# Fitting an antibody to a DUF3846 domain-containing protein

The site on this DUF3846 domain-containing protein posed a problem of mixed chemistry. Acidic side chains lay among lysines, hydrophobic residues and exposed backbone, and any polar group that a binder covered would need a partner to replace the water it lost.

Target sequence: MRVLIIEPRKCPHVAEIDGSLKSMQEIVGGHIEAICPFADKVAIVCDEESKLKSDTEWNRLIPECNDVIKGTFFICGVDGAEFTDLSPELAEKYRNYFRYPPIRIDENGSIHVID

Starting antibody Fv: VH: EVKLVESGGDLVKPGGSLKLSCAASGFNFATYTMSWVRQTPDKRLEWVATIYNILNEKYYPDSVKGRFTISRDNAKNTLYLQIDSLKSEDTAIYFCARREHIGRLAYWGQGTSVTVSS VL: DIVMTQSPATLSVTPGDRVSLSCRASQTVGIVLHWYQQKSHESPRLLIKFASTLMSGIPSRFSGSGSGSDFTLSINSVEPEDVGVYYCQNFANLKLTFGGGTKLEIK

Predicted structure:
């Protein structure tokens, strides 16, 4: 399954994963949740317990849902309740979208853009 | 506007069953994880079920596991809670709620009342 | 399992008072602590997400602080409309856990 992986402080990269729940949970480092803040048929798959973890880095701002993702996440396609391949067009779109800006969050939850 | 409307609450005897419904409107229901939370007569809030928007994964606390079944029909924008083997402890107002990122509940319905009386 | 303990159980105040409501987790929960207000005959309303972030439309007299295991909801100057029950809530280990609530009333 083709996905776009977004790691803290790194450029997004395309990867092939086997699509199993275990594989997805290993990538994000915890139990997955899927949020769909965009009009495209894609999901952000992230660790729903990431903000419990002190050793996990803040990653990207998601203005569309007024939230910040902590830790590694990925983007894949979605059809109903099923994950699908991310098309090459959407992979390039979201590679560009998540290239900027890297962020830092202080102890009070305030968001700071890192140059 | 996000709107959640519960129904199906009733007075039932111990050992009985009910099916609660929650009609959703004003948002793309299929893209949200949904939960049921109950409020007992002593005003305590207790989470009782979650169904995820993807893979239809379902989770319950031990207190209701095996008796409660959450389900959804995305074509009808409706969430369900099947409650079997009802106990007096299940007497509560049952709310459906839309889950947001990392387990917070920004939108709640008005609730439906379940009374289990011998 | 995580236990959320709120204190006091009831808080009787005069309008204009500054008040603080306590919530303690039995284990560290980082900033994964949300506050809800429930007025009489209403459903709960999310006030504060992630310990300290006010939800849109919530009056600025409300604030939240804390991290780890000890959390505080503060109301800078209580108004009569603030009467109700306040709940803290954590999400961990796939479970949503609520505190027992603090009832705020006007004397």
């Amino acid at each position: 399954m083709r996905v776009l992986i977004i790691e803290p402080r790194k450029c997004p990269h395309v990867a092939e994963i086997d699509g199993s729940l275990k594989s997805m949970q290993e990538i994000v480092g915890g139990h997955i949740e899927a949020i769909c803040p965009f009009a495209d048929k894609v999901a952000i798959v992230c660790d729903e317990e990431s903000k419990l973890k002190s050793d996990t880095e803040w990653n990207r701002l998601i203005p569309e849902c007024n939230d910040v993702i902590k830790g590694t996440f990925f983007i894949c396609g979605v059809d109903g309740a099923e994950f699908t391949d991310l098309s090459p067009e959407l992979a390039e779109k979201y590679r560009n979208y998540f290239r900027y800006p890297p962020i830092r969050i202080d102890e009070n939850g305030s968001i700071h853009v890192i140059d | 506007e996000v709107k959640l409307v519960e129904s199906g609450g009733d007075l039932v005897k111990p050992g009985g069953s009910l099916k609660l419904s929650c009609a959703a409107s004003g948002f793309n229901f299929a893209t949200y994880t949904m939960s049921w939370v109950r409020q007992t007569p002593d005003k305590r809030l207790e989470w009782v079920a979650t169904i995820y928007n993807i893979l239809n994964e379902k989770y319950y606390p031990d207190s209701v596991k095996g008796r409660f079944t959450i389900s959804r029909d995305n074509a009808k924008n409706t969430l369900y809670l099947q409650i079997d083997s009802l106990k007096s402890e299940d007497t509560a107002i049952y709310f459906c709620a839309r889950r947001e990122h990392i387990g917070r509940l920004a939108y709640w319905g008005q609730g439906t009342s379940v009374t289990v009386s011998s | 399992d995580i236990v959320m303990t709120q204190s006091p159980a009831t808080l009787s105040v005069t309008p204009g008072d500054r008040v603080s409501l306590s919530c303690r987790a039995s284990q560290t929960v980082g900033i994964v602590l949300h506050w809800y207000q429930q007025k009489s005959h209403e459903s709960p309303r999310l006030l504060i997400k992630f310990a300290s972030t006010l939800m849109s439309g919530i009056p600025s007299r409300f604030s939240g602080s804390g991290s780890g295991s000890d959390f505080t909801l503060s109301i800078n100057s209580v108004e009569p409309e603030d009467v109700g029950v306040y709940y803290c809530q954590n999400f961990a280990n796939l479970k949503l856990t609520f505190g027992g609530g603090t009832k705020l009333e006007i004397k």

All structures and binding outcomes described here were predicted by computer, not measured. Each mutant was made from, and compared with, the best design so far, called the incumbent. Antibody residues are marked heavy or light and numbered sequentially along each chain.

## Light Val32 to Ser

As a result of light Val32 to Ser, much predicted affinity was lost. Valine had rested against target Lys51 and Leu52, a nonpolar contact that a small hydroxyl side chain probably could not replace. The mutant could not be placed reliably on the target and was discarded.

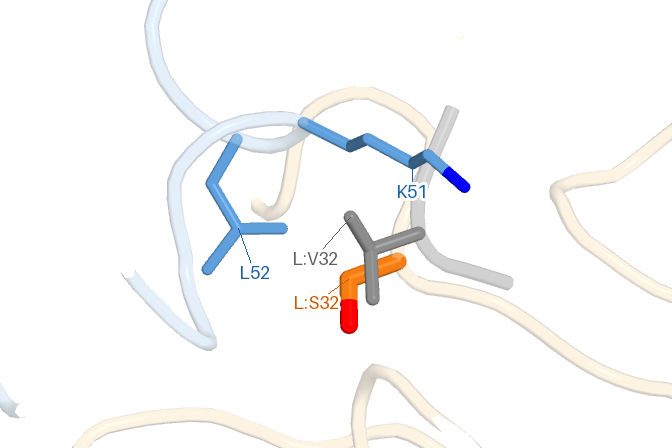
Light Val32 (gray) to Ser (orange), with target Lys51 and Leu52 (blue). Here and below, any dashes link polar atoms that lie close in one sampled model; only those that persist from model to model count as bonds in the text.

## Heavy Tyr52 to His

In terms of predicted binding, heavy Tyr52 to His was a long step backward from the incumbent. In CDR-H2, tyrosine had lain against target His31 and Glu48, hydrogen-bonding to the latter. Histidine only grazed target Ile32 and Glu48, and neighbouring heavy Ile54, Leu55 and Glu57 lost contacts, suggesting that the shorter side chain unsettled the loop.

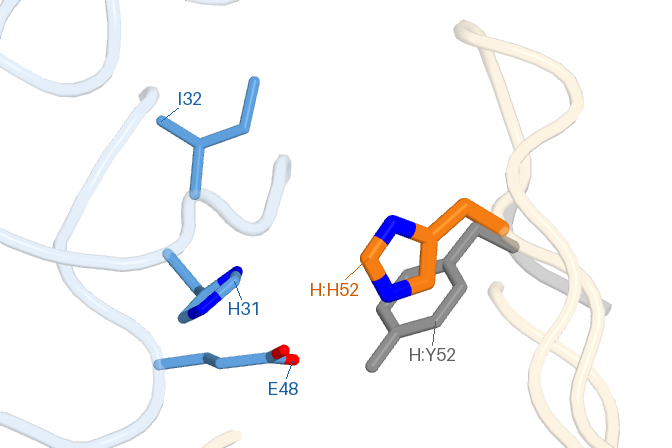
Heavy Tyr52 to His, with target His31, Ile32 and Glu48.

## Heavy Tyr59 to Thr and heavy His101 to Asn

Heavy Tyr59 to Thr with heavy His101 to Asn yielded a binder expected to grip far less firmly than the incumbent. Tyrosine had hydrogen-bonded to target His31, and histidine to target Glu33. Both rings had also supplied packing, but without a dependable mutant structure neither loss could be singled out.

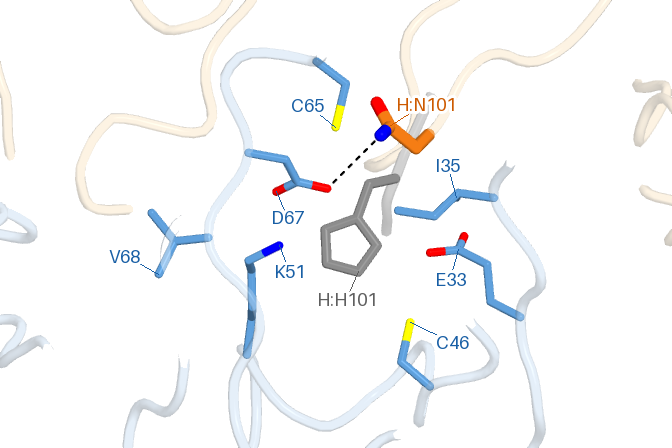
Heavy His101 to Asn, with target residues including Glu33 and Asp67.

## Heavy Thr31 to Arg

Where heavy Thr31 was changed to Arg, modelled affinity climbed, and the mutant became the incumbent. This CDR-H1 position kept its contact with target Cys36 and added hydrogen bonds to the backbone of target Phe38 and Ala39. Arginine's long reach may have helped, at least in this version of the interface.

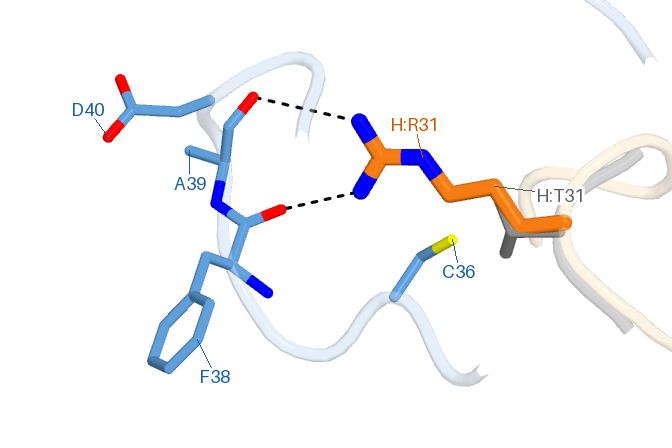
Heavy Thr31 to Arg, with target Cys36, Phe38, Ala39 and Asp40.

## Light Gly30 to Ser

Light Gly30 to Ser seemed inconsequential for predicted binding and was not retained. Glycine had merely brushed target Lys51, whereas serine hydrogen-bonded to that residue's backbone and met target Leu52. The new bond perhaps only repaid the cost of displacing water.

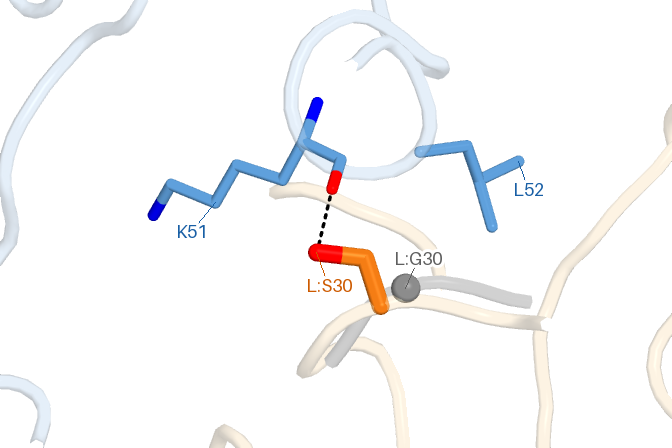
Light Gly30 to Ser, with target Lys51 and Leu52.

## Heavy Leu55 to Ala

With heavy Leu55 to Ala, computed affinity was lost. Leucine had leaned on target Phe83 while its backbone bonded to that of target Ala81. Alanine held no lasting contact, which suggested that the side-chain packing had kept the backbone in position.

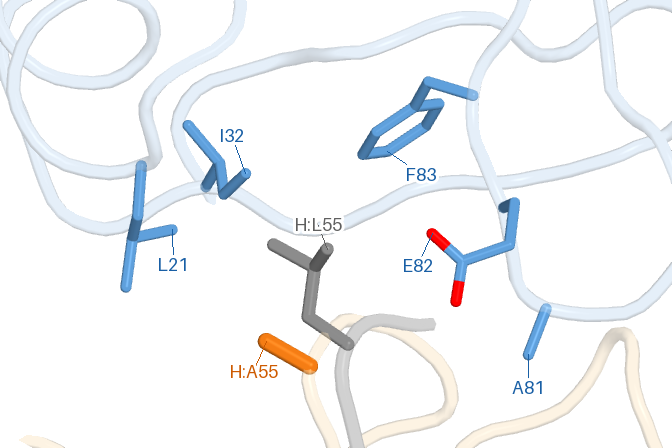
Heavy Leu55 to Ala, with target residues including Ala81 and Phe83.

## Light Ile31 to Thr and light Phe50 to Arg

For predicted binding, light Ile31 to Thr with light Phe50 to Arg was a large step backward. Isoleucine had contacted target Trp58, and phenylalanine target Lys51. Lost nonpolar surface or a positive charge near that lysine could have been responsible, but the mutant's placement was too uncertain to tell.

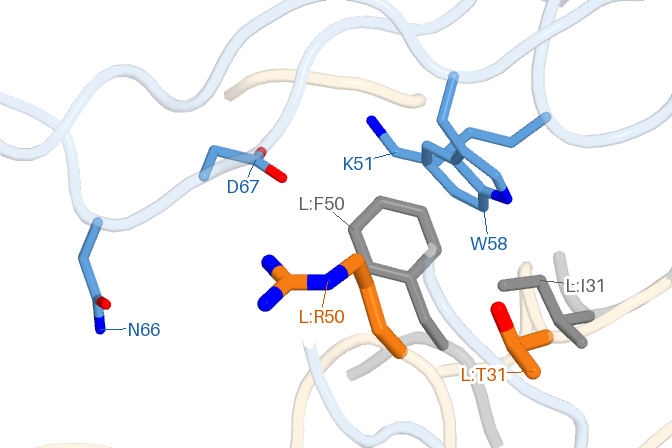
Light Ile31 to Thr and Phe50 to Arg, with target Lys51, Trp58, Asn66 and Asp67.

## Heavy His101 to Tyr

Heavy His101 to Tyr yielded a binder predicted to grip more firmly, and it became the incumbent. This CDR-H3 position gave up its hydrogen bond to target Glu33 and nestled among target Ile35, Cys46, Lys51, Asp67 and Ile69. Light Lys49 also gained a salt bridge to target Asp67. The larger ring probably filled this partly hydrophobic patch better.

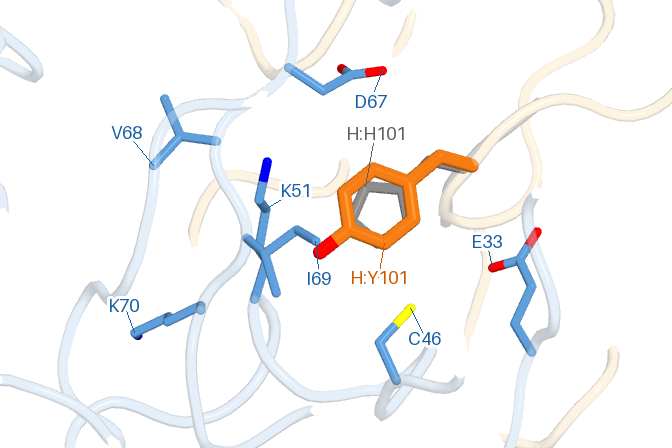
Heavy His101 to Tyr, with target residues including Cys46, Lys51, Asp67 and Ile69.

## Heavy Arg31 to Ser and heavy Ile102 to Arg

Where heavy Arg31 to Ser and heavy Ile102 to Arg were combined, modelled affinity fell steeply. Serine lost arginine's bonds to the target backbone. Isoleucine had fitted against target Glu48 and Lys51; its replacement gained a salt bridge to target Glu33 and hydrogen bonds to target Asp47 and Ser50, but brought positive charge close to the lysine. Repulsion plausibly outweighed those gains, although this mutation was never tested alone.

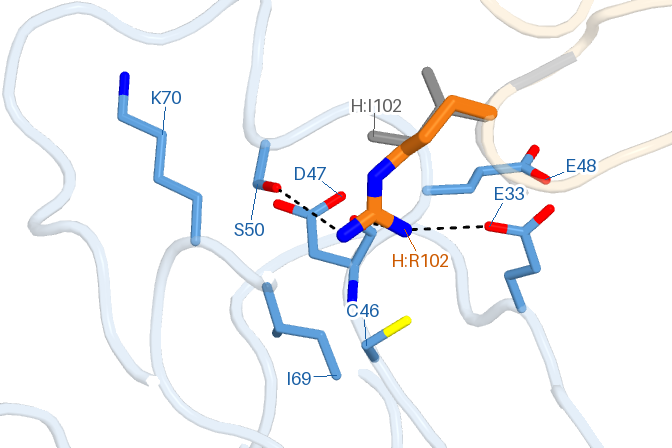
Heavy Ile102 to Arg, with target residues including Glu33, Asp47, Glu48 and Ser50.

## Heavy Tyr52 to Arg

Placed in the incumbent, heavy Tyr52 to Arg appeared to make little difference to predicted binding, so tyrosine stayed. Packing and a hydrogen bond at target Glu48 gave way to a salt bridge with it and a bond to the backbone of target Ile32, apparently an even trade.

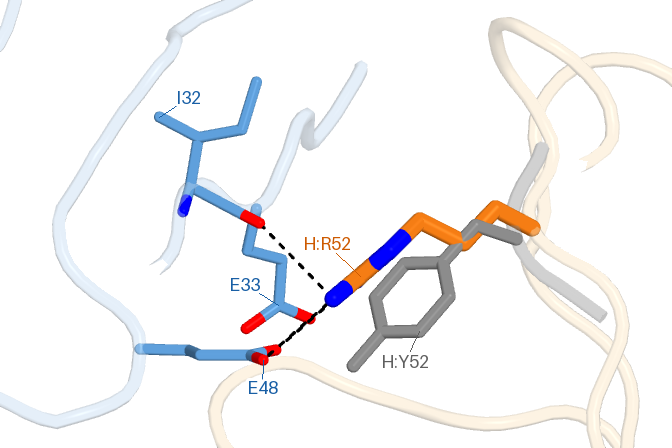
Heavy Tyr52 to Arg, with target Ile32, Glu33 and Glu48.

## Heavy Asn53 to Val and light Asn93 to Leu

As a result of heavy Asn53 to Val and light Asn93 to Leu, computed affinity dropped sharply, and no trustworthy complex emerged. The heavy asparagine had hydrogen-bonded to the backbone of target Ala34, while the light one scarcely reached target Glu49. Valine's side chain cannot form such a bond, making it the likelier, though unproven, cause.

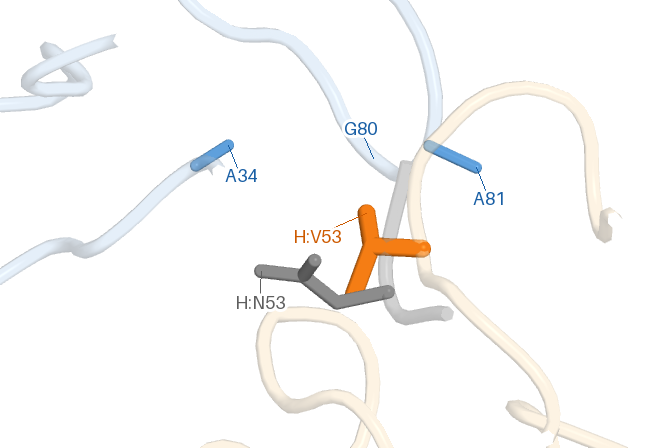
Heavy Asn53 to Val, overlaid on the earlier design's pose, with target Ala34, Gly80 and Ala81.

## Heavy Tyr52 to Arg and light Phe91 to Leu

In terms of predicted binding, heavy Tyr52 to Arg with light Phe91 to Leu was an improvement, and both entered the incumbent. Arginine again paired with target Glu48, against which leucine packed as phenylalanine had. Heavy Ile54 gained contact with target Val78 and Glu82, and light Ile31 formed a backbone bond to target Lys51. Since arginine alone had been neutral, leucine evidently contributed, either independently or by accommodating arginine at their shared glutamate.

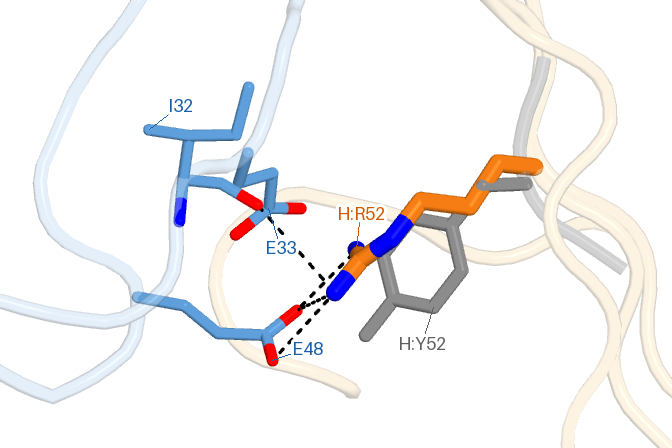
Heavy Tyr52 to Arg in the double mutant, with target Ile32, Glu33 and Glu48.

## Heavy Arg52 to His and light Phe50 to Asn

Heavy Arg52 to His with light Phe50 to Asn gave a binder expected to hold the target far less firmly. Histidine reduced the salt bridge with target Glu48 to a hydrogen bond. Asparagine bonded to target Asp67 but abandoned target Lys51, as did heavy Tyr101 and light Ile31. Either mutation could have done the damage.

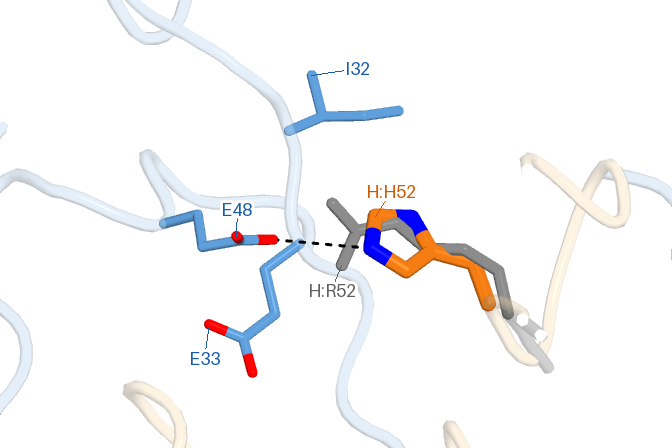
Heavy Arg52 to His, with target Ile32, Glu33 and Glu48.

## Heavy Arg104 to Tyr

Where heavy Arg104 was changed to Tyr, predicted affinity slipped badly. The CDR-H3 arginine had formed a salt bridge with target Asp67, whereas neutral tyrosine only skimmed that residue and target Cys65. Heavy Ile54 also lost some packing. The charge pair was probably an important anchor.

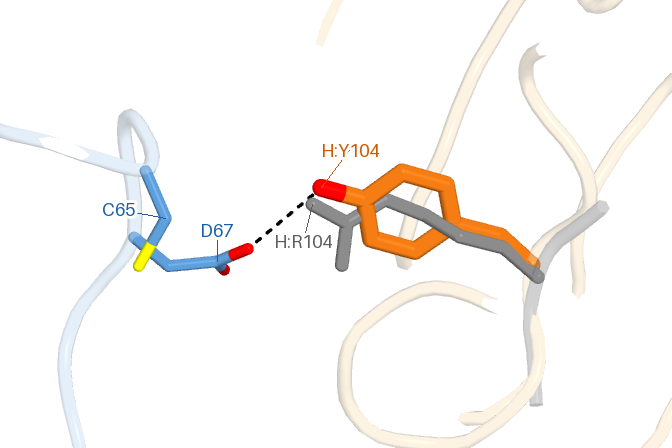
Heavy Arg104 to Tyr, with target Cys65 and Asp67.

## Heavy Arg31 to Asn

Heavy Arg31 to Asn seemed inconsequential for modelled binding, and the incumbent stood. Asparagine still touched target Cys36 but lacked the bonds to the backbone of target Phe38 and Ala39, which thus appeared dispensable at this stage.

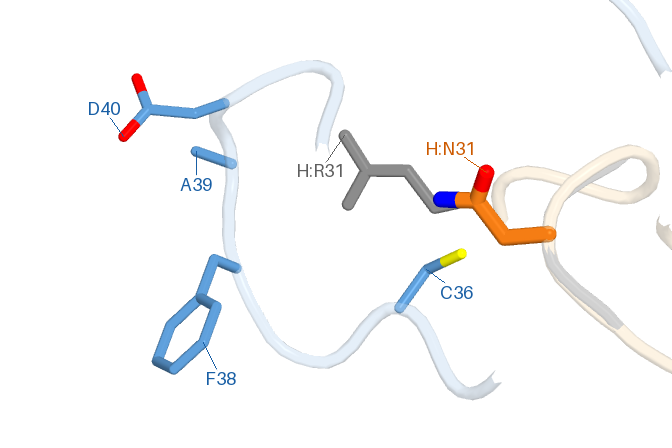
Heavy Arg31 to Asn, with target Cys36, Phe38, Ala39 and Asp40.

## Heavy Arg31 to Ser

With heavy Arg31 to Ser, predicted affinity was neither appreciably gained nor lost. Serine likewise kept only the contact with target Cys36. Its tolerance here pointed to heavy Ile102 to Arg as the liability in the earlier double mutant, although the incumbent had since changed.

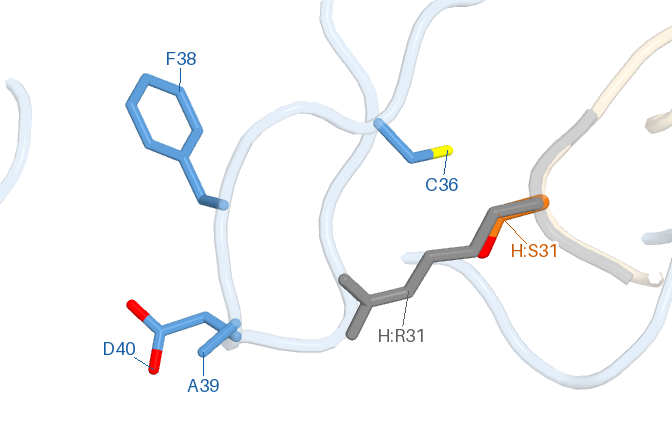
Heavy Arg31 to Ser, with target Cys36, Phe38, Ala39 and Asp40.

## Heavy Arg31 to Thr

For computed binding, the reversion of heavy Arg31 to Thr was neither a gain nor a loss, and arginine was kept. Threonine met target Cys36 without bonding to the nearby backbone. The contacts did not explain why arginine's earlier advantage had faded; improvements elsewhere may have made it redundant.

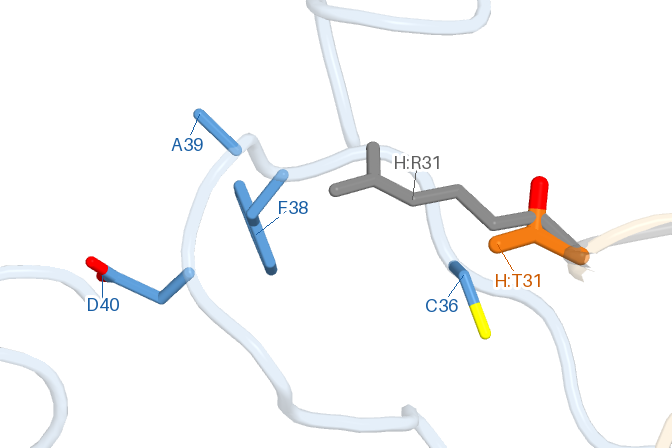
Heavy Arg31 to Thr, with target Cys36, Phe38, Ala39 and Asp40.

## Heavy Arg31 to Met

Heavy Arg31 to Met yielded a binder predicted to grip less firmly than the incumbent. Methionine reached target Val78 as well as Cys36, but heavy Ile54 left target Glu82 and light Ile31 lost its backbone bond to target Lys51. Because small polar residues had forfeited arginine's bonds harmlessly, the nonpolar chain may instead have shifted the wider fit.

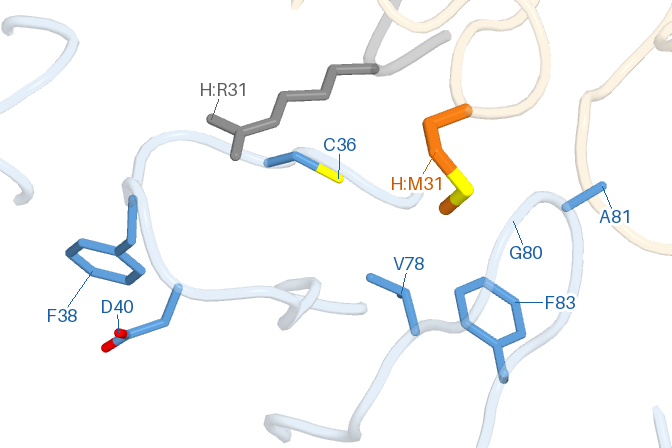
Heavy Arg31 to Met, with target residues including Cys36 and Val78.

## The resulting design and the preferences of the site

The best design carried heavy Thr31 to Arg, Tyr52 to Arg and His101 to Tyr, together with light Phe91 to Leu. It was predicted to bind far better than the starting antibody, through a confidently modelled interface.

Final sequence: VH: EVKLVESGGDLVKPGGSLKLSCAASGFNFARYTMSWVRQTPDKRLEWVATIRNILNEKYYPDSVKGRFTISRDNAKNTLYLQIDSLKSEDTAIYFCARREYIGRLAYWGQGTSVTVSS VL: DIVMTQSPATLSVTPGDRVSLSCRASQTVGIVLHWYQQKSHESPRLLIKFASTLMSGIPSRFSGSGSGSDFTLSINSVEPEDVGVYYCQNLANLKLTFGGGTKLEIK

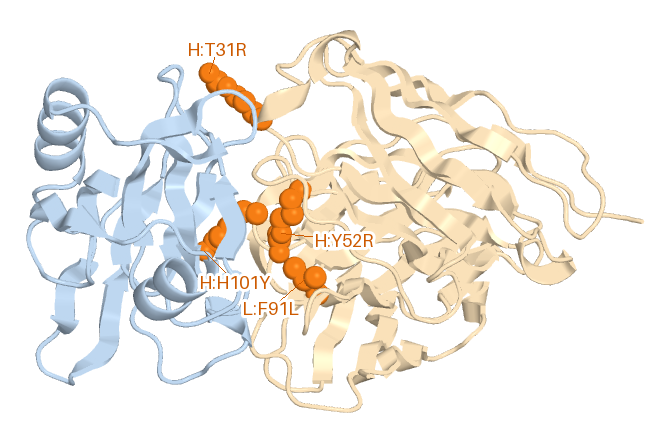
The final complex, with the target pale blue, the binder pale orange and the side chains that differ from the start as orange spheres.

The predictions favored positive charge directed at the target's acids. Heavy Arg104 paired with target Asp67, and heavy Arg52 and Arg99 with target Glu48. Tyrosine matched arginine at heavy 52 when light 91 was phenylalanine, but arginine with light Leu91 did better than either.

Around target Lys51, Leu52 and Trp58, the favored side chains were uncharged and able to pack: heavy Tyr101 and Ile102, and light Ile31, Val32 and Phe50. Near target Phe83, the favored design kept hydrophobic heavy Ile54 and Leu55, with heavy Asn53 bonding to the target backbone. Heavy 31 ultimately accepted arginine or a small polar residue.

The predictions disfavored histidine at heavy 52, methionine at heavy 31, removing the charge of heavy Arg104, and trimming heavy Leu55 or light Val32. On the less direct evidence of double mutants, they also argued against replacing heavy Asn53 with a nonpolar residue and against uncovering target Lys51 or crowding it with positive charge, even in exchange for new hydrogen bonds.